# Tuning a nanobody against bacterial NAD(P)H-hydrate epimerase

The target is a bacterial NAD(P)H-hydrate epimerase.

Target sequence: MGYLLADWIKVPTITTDQMREVDRLMIEEFNVQLLQMMENAGRNLAELARRLLGGSVGGRLISIGIGKGNNGGGGQVAARHLSNWGATVMLLAESDSFSGTPEEQWKILQQLPIESRFGDSVSDTFEEHRPHLVIDAVIGYGLTGSPSGWSAHIIECINQLDCPTLALDLPSGLDGTTGETHEPCVKATSTLTLALPKIGLISKHAQKVTGTLYLADISVPPALYEKLGIPAKPIFVRDTIIKLEPIEAK

Starting nanobody, numbered sequentially along the chain: QVQLVESGGGMVQPGGSLRLSCAASGFTSNSFRSSWVRRAPGKGPEWVSDISGSGRYTWYADSVKGRFTISRDNAKNTLYLQMNSLKPEDTALYYCAREEMSDGTLQEHWGQGTQVTVSS

Folding the sequences together gives this model.
């Protein structure tokens, strides 16, 4: 079990299979619903974006790439918060067809002054609109193999833009357990991982794409980690977002 | 210490051309976006143009589209603004600016500016 540092506290890492079990236990045993966890993830993502931009988002254009799954749902939550705080938000998605909890987020966004672009228009959108920050909410810990189709397309466009890039959970294309970077993989400026850092993030290969690593609170009780045999102390004592640093490797 | 130094300004008649340069030094992080911004006498800053770190993307204010061209030479750490078909309205102090991620925050660094005067 690998560790990272947050304010002198060792923070344990987890595999993607362990994270799936965390999500299952949250819902099935601790009665914390996916919608609640997604709100925490997206709110913290928006807050980190605001901090990276100097504490205010007014007058800023933020482009958000959103996948179909829950990682994209977290990006949609962040879009709502950023728009409410005065940012101009541009959503980039494969299509306007969503299901489950991500669809609930999409319905909310349709009531807001948030512009969306779909399909192969990503490169043209970047040519027309210069973002101050790009958020990668395309693929999280559920990656299976190399990104393909629209996901590969947007990853390549993000990398070619040379814009500050904030990845939700993992840079899209990074394997959260092995640390293998698939092709293509987002090269993030910062990464906001959720609950506990995925063990793949501590690899030297992953460090080339994660940038500055942060951890967000999604309200997982320590008792849940205890059930999994994961020795986690309280982490989010003073903030819901903490910066993670490697333990010195000498 | 980061430093941006503009040059190439001067006096030119309407319809003329100038090429501005901005030499950058001391930057140690990712080269994201570089910009030209101008300030006309008695007015606030007006954005002119942006270029991405690699130079792949360029953006222009409507007032300069088709007349100005931003470019960069990353081997020389230099940003350029080619200004053609100059108008009296283009008279301003022209600044270059450059983005850098520093201490967990996006920061923008500015040069001292170079004066462009377009008059008969």
């Amino acid at each position: 079990m690998g560790y990272l540092l947050a304010d002198w506290i060792k923070v344990p890492t987890i595999t993607t299979d362990q994270m799936r079990e965390v999500d299952r236990l949250m819902i099935e045993e601790f009665n914390v619903q996916l919608l609640q966890m997604m709100e925490n993830a997206g709110r913290n993502l928006a807050e980190l974006a605001r901090r990276l931009l100097g504490g205010s988002v007014g007058g800023r254009l933020i482009s958000i790439g959103i996948g179909k799954g829950n990682n994209g749902g977290g990006g949609q939550v962040a879009a709502r918060h950023l728009s409410n705080w005065g940012a101009t938000v541009m959503l980039l998605a494969e299509s306007d067809s969503f299901s489950g909890t991500p669809e609930e987020q999409w319905k909310i966004l349709q009531q807001l002054p948030i512009e969306s672009r779909f399909g192969d228009s990503v490169s043209d959108t970047f040519e027309e609109h210069r973002p101050h920050l790009v958020i990668d909410a395309v693929i999280g810990y559920g990656l299976t193999g190399s990104p393909s189709g629209w996901s590969a397309h947007i990853i390549e466009c993000i990398n070619q833009l040379d814009c500050p890039t904030l990845a939700l959970d993992l840079p899209s294309g990074l394997d959260g357990t092995t640390g293998e970077t698939h092709e293509p993989c987002v090269k993030a400026t910062s990464t906001l991982t959720l609950a506990l850092p995925k063990i793949g993030l501590i690899s030297k290969h992953a460090q080339k794409v994660t940038g500055t690593l942060y951890l967000a609170d999604i309200s997982v009780p320590p008792a849940l980690y205890e059930k999994l045999g994961i020795p986690a102390k309280p982490i989010f004592v003073r903030d819901t977002i903490i910066k993670l640093e490697p333990i010195e490797a000498k | 210490q980061v430093q941006l130094v503009e040059s190439g300004g001067g006096m030119v008649q309407p319809g003329g051309s100038l090429r501005l340069s901005c030499a950058a030094s001391g930057f140690t992080s990712n080269s994201f976006r570089s910009s030209w911004v101008r300030r006309a006498p008695g007015k606030g800053p007006e954005w002119v143009s942006d270029i991405s770190g690699s130079g792949r993307y360029t953006w222009y204010a409507d007032s300069v589209k088709g007349r100005f061209t931003i470019s960069r030479d990353n081997a020389k750490n230099t940003l350029y603004l080619q200004m053609n078909s100059l108008k009296p309205e283009d008279t301003a102090l022209y600044y270059c600016a450059r983005e850098e991620m520093s201490d967990g925050t996006l920061q923008e660094h500015w040069g001292q500016g170079t004066q462009v005067t377009v008059s008969s």

All structures and effects on binding described here are computed rather than measured.

## 1. G53L

The first variant makes the substitution G53L in the nanobody's CDR2, where glycine only grazes target D162. The change is predicted to be advantageous and becomes the running best. Leucine rests against D162, although binder D50 stops packing against target R130. The added side chain probably fills space that glycine leaves empty.

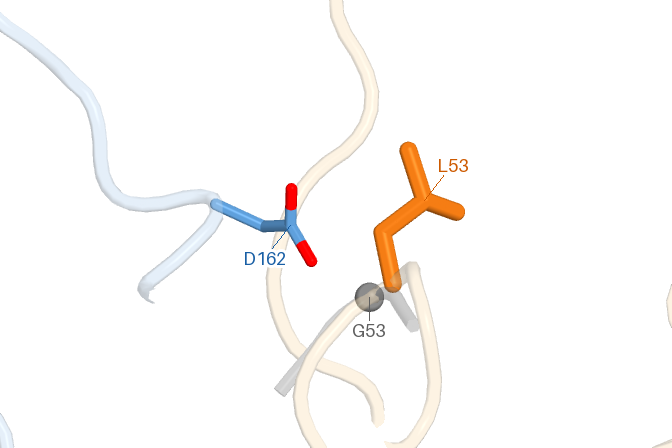
G53L beside target D162, with the old residue in gray, the new in orange and the target in blue. Dashes in these pictures mark polar contacts in a single prediction; some don't hold up in repeat predictions, and the text doesn't count them.

## 2. F32S and L53Y

F32S removes a CDR1 ring that lies against target C163, P164 and T189, while L53Y replaces the leucine on target D162. Together they are predicted to be severely damaging.

Binder Y53 keeps the packing and adds a backbone hydrogen bond to D162, but S32 scarcely reaches the target, and binder E99 loses its salt bridge to target R130. Losing the phenylalanine plausibly outweighs the gains, though neither substitution is tested alone.

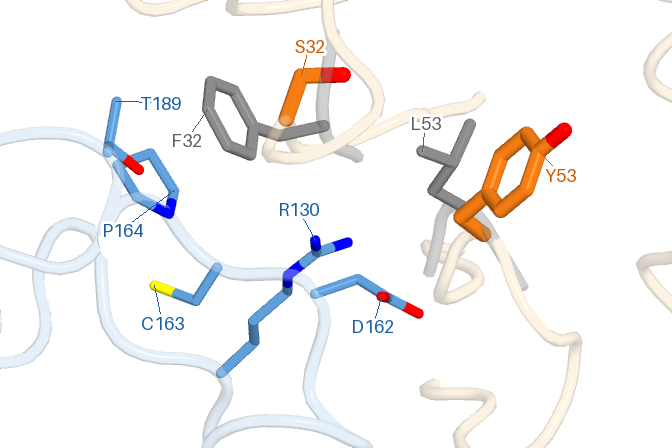
F32S and L53Y with target R130, D162, C163, P164 and T189.

## 3. R33Q and M101F

R33Q neutralizes a CDR1 arginine pressed against the like-charged target R130, and M101F replaces a CDR3 methionine touching target L52 and T189. The prediction is that this pair is strongly damaging. Both new residues keep those partners, and binder D50 even gains a salt bridge to R130, so the contacts do not explain the result.

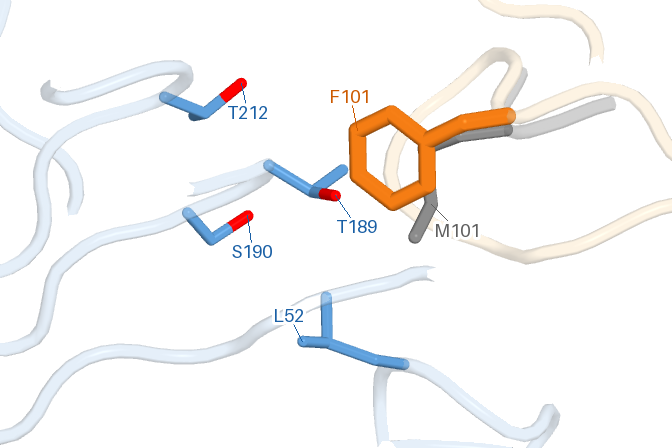
M101F with target L52, T189, S190 and T212.

## 4. Y57K

In CDR2, Y57K replaces a tyrosine that spans target F126, E127, Q160 and L161. This substitution is predicted to be damaging. Lysine forms a salt bridge with E127 but gives up the ring's packing, and binder W59 loses a hydrogen bond to the E127 backbone. Broad coverage seems to be worth more here than a charge pair.

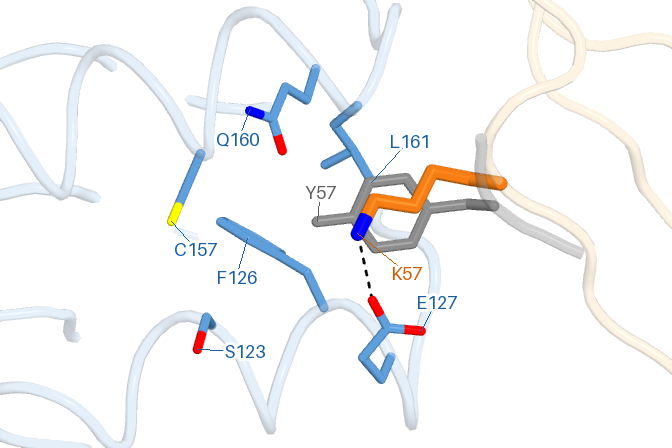
Y57K among target S123, F126, E127, Q160 and L161.

## 5. S52R

S52R lengthens a CDR2 residue that only brushes target L161 and D162. Arginine is predicted to be tolerated, with no clear gain, so the running best keeps serine.

The new side chain hydrogen bonds to the backbone of target P131 and lies along D162 and C163. Meanwhile, target R130 switches its salt bridge from binder E99 to D50, and binder M101 leaves target L52. The gains and losses may simply cancel.

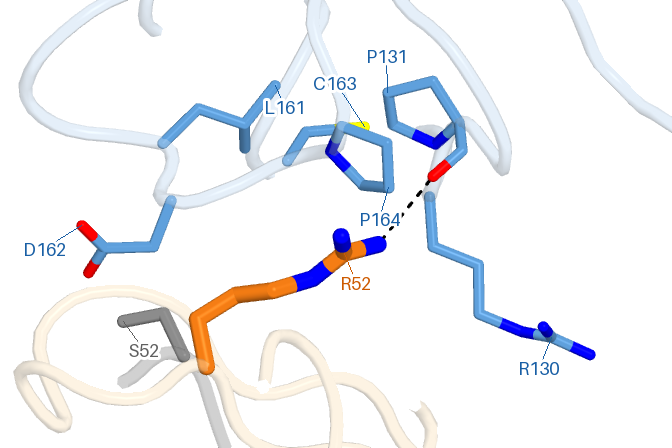
S52R with target R130, P131, L161, D162 and C163.

## 6. R33Y and L106I

R33Y replaces the arginine beside target R130. L106I alters a CDR3 residue that touches target P164 and shares a backbone hydrogen bond with target L52. Predicted to be advantageous, the pair joins G53L in the running best.

Binder Y33 lies against target R130 and C163 and hydrogen bonds to the P131 backbone. Binder I106 keeps leucine's contacts and adds packing on L52, while binder D50 gains a salt bridge to R130. Relief of charge repulsion and a closer fit may both help, but their shares cannot be separated. Variant 3 shows that removing the charge does not guarantee a gain.

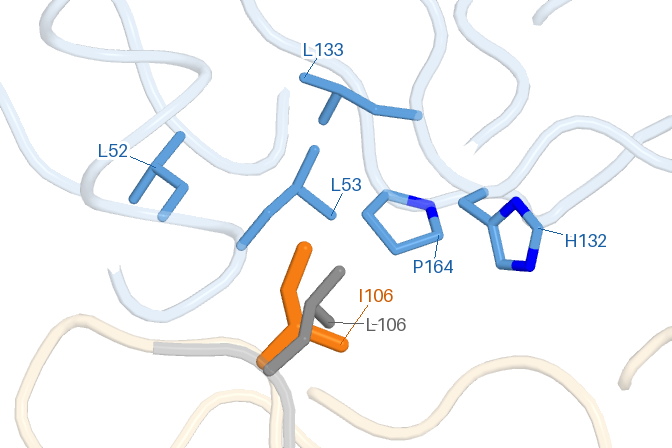
L106I with target L52, L53, H132, L133 and P164.

## 7. L53K

L53K puts a positive charge where the binder's leucine meets target D162. The swap is predicted to be damaging. Lysine touches the aspartate without forming a salt bridge, and binder Y33 loses its hydrogen bond to target P131. An opposite charge nearby apparently offers little unless the geometry lets the two pair.

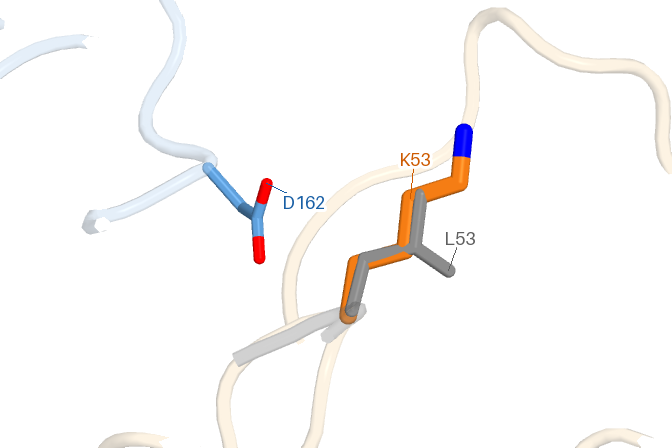
L53K beside target D162.

## 8. S54G and Y57I

In CDR2, S54G removes a hydroxyl that hydrogen bonds to target D162. Y57I replaces the ring covering target F126, E127, Q160 and L161, whose hydroxyl now also bonds to S123. This variant is predicted to be highly damaging.

Glycine retains just the backbone bond to D162, and isoleucine reaches only L161. Binder I106 also loses its packing on target L52. Either substitution could be responsible, since both thin out the interface.

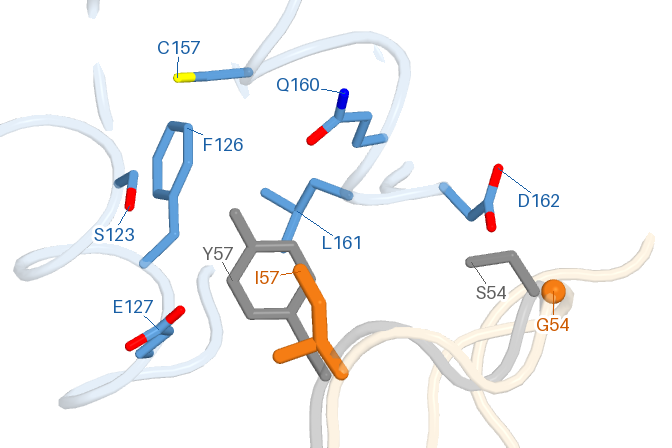
S54G and Y57I with target S123, F126, E127, Q160, L161 and D162.

## 9. Y33N and Y57A

Y33N shrinks the binder tyrosine at target R130, P131 and C163, and Y57A shrinks the one over target F126, E127, Q160 and L161. The combined effect is predicted to be severely damaging. No reliable bound arrangement emerges, so there are no new contacts to read. Removing both rings probably takes away too much packing surface.

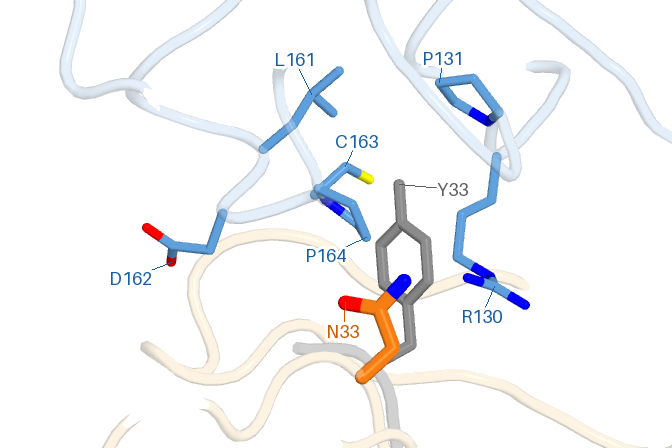
Y33N with target R130, P131, D162 and C163.

## 10. L53G

L53G restores the binder's original glycine in place of the leucine against target D162. Going back is predicted to be damaging. Contact with D162 again becomes marginal, which suggests that leucine's packing still matters after the changes at binder positions 33 and 106.

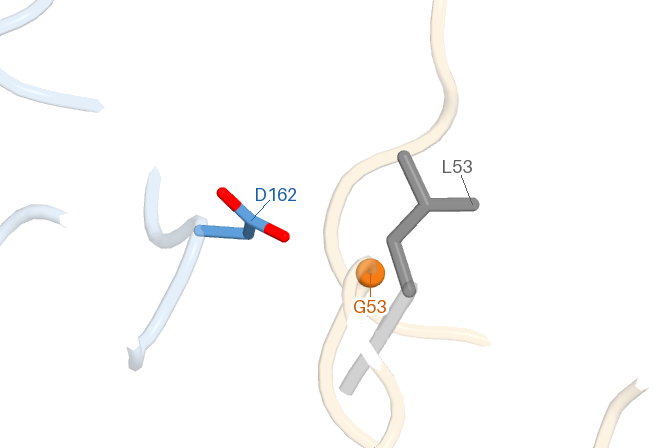
L53G beside target D162.

## 11. D50Y

D50Y replaces a CDR2 aspartate that sits against target R130 and forms a salt bridge with it. Tyrosine here is predicted to be very damaging, and the nanobody cannot be placed on the target with confidence. Loss of the charge pair, crowding by the ring, or both could account for this.

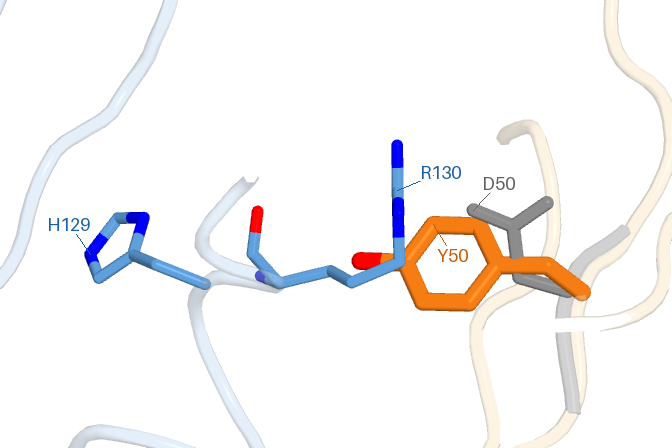
D50Y overlaid on the running best's pose, with target H129 and R130.

## 12. W59M and E99D

W59M replaces a CDR2 tryptophan that contacts target R130 and L161 and hydrogen bonds to the backbones of F126 and E127. E99D shortens the CDR3 glutamate paired with R130. The two are jointly predicted to be strongly damaging, leaving no dependable model of the complex. Methionine lacks the broad ring and aspartate has less reach, and either could matter.

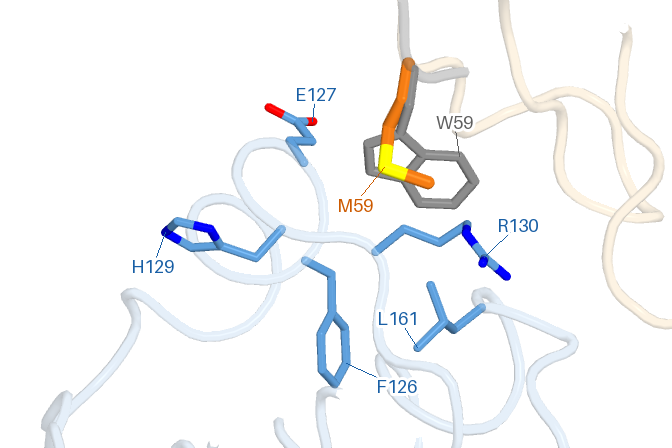
W59M overlaid on the running best's pose, with target F126, E127, H129, R130 and L161.

## 13. L53H and I106N

L53H changes the binder leucine on target D162, while I106N changes the isoleucine at target L52 and P164. The outcome is predicted to be highly damaging. Histidine makes no consistent contact, and asparagine only skims L52, without the backbone hydrogen bond. These more polar residues seem to fit poorly, though their separate costs are unknown.

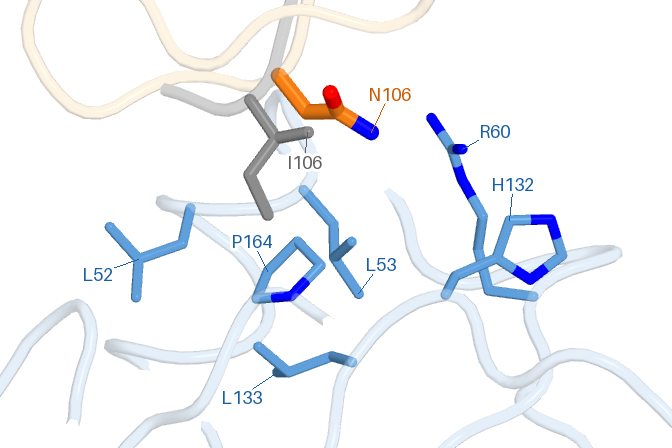
I106N with target L52, L53, R60, H132, L133 and P164.

## 14. W59E

W59E puts an acid in place of the binder tryptophan that engages target F126, E127, R130 and L161. On its own, it is predicted to be severely damaging, and the bound position becomes uncertain. Any attraction to R130 apparently cannot replace the tryptophan's packing and hydrogen bonds, and nearby E127 may repel the new charge.

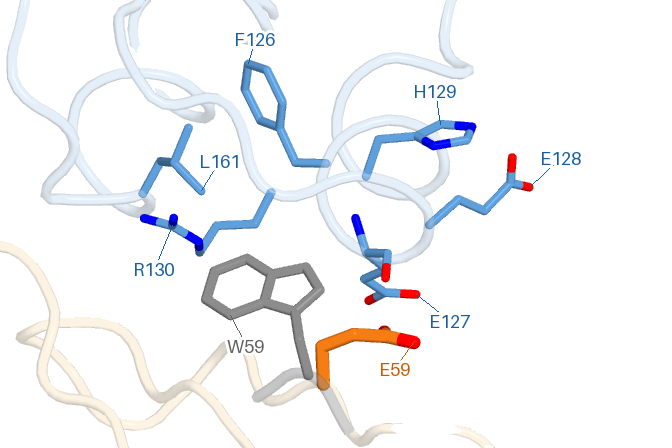
W59E overlaid on the running best's pose, with target F126, E127, R130 and L161.

## What this target wants from a binder

The overall best is variant 6, carrying R33Y, G53L and L106I. It is predicted to bind better than the starting nanobody, with a confidently modelled interface.

Final sequence: QVQLVESGGGMVQPGGSLRLSCAASGFTSNSFYSSWVRRAPGKGPEWVSDISLSGRYTWYADSVKGRFTISRDNAKNTLYLQMNSLKPEDTALYYCAREEMSDGTIQEHWGQGTQVTVSS

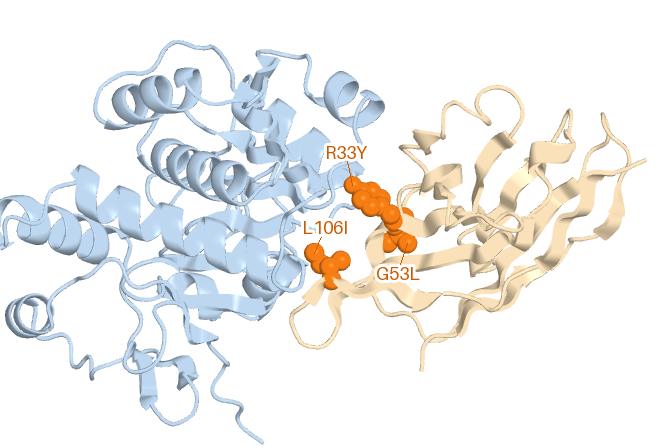
The final complex, with the target in pale blue, the nanobody in pale orange and the substituted side chains as orange spheres.

The predictions favor surrounding target R130 with acids and aromatic rings: binder D50 and E99 supply salt bridges, while Y33 and W59 supply packing and hydrogen bonds to the nearby target backbone. They also favor tyrosine at binder position 57, spread across target F126, E127, Q160 and L161.

At target D162, the preferred arrangement is leucine at binder position 53 beside a hydrogen-bonding S54, while position 52 accepts serine or arginine. Hydrophobic binder residues F32, M101 and I106 cover the patch formed by target L52, C163, P164 and T189. The evidence is clearest for binder D50, L53, Y57 and W59, each of which is changed alone.

The predictions argue against shrinking the interface's aromatic residues, or trading a well-packed side chain for a charge merely because an opposite charge lies nearby.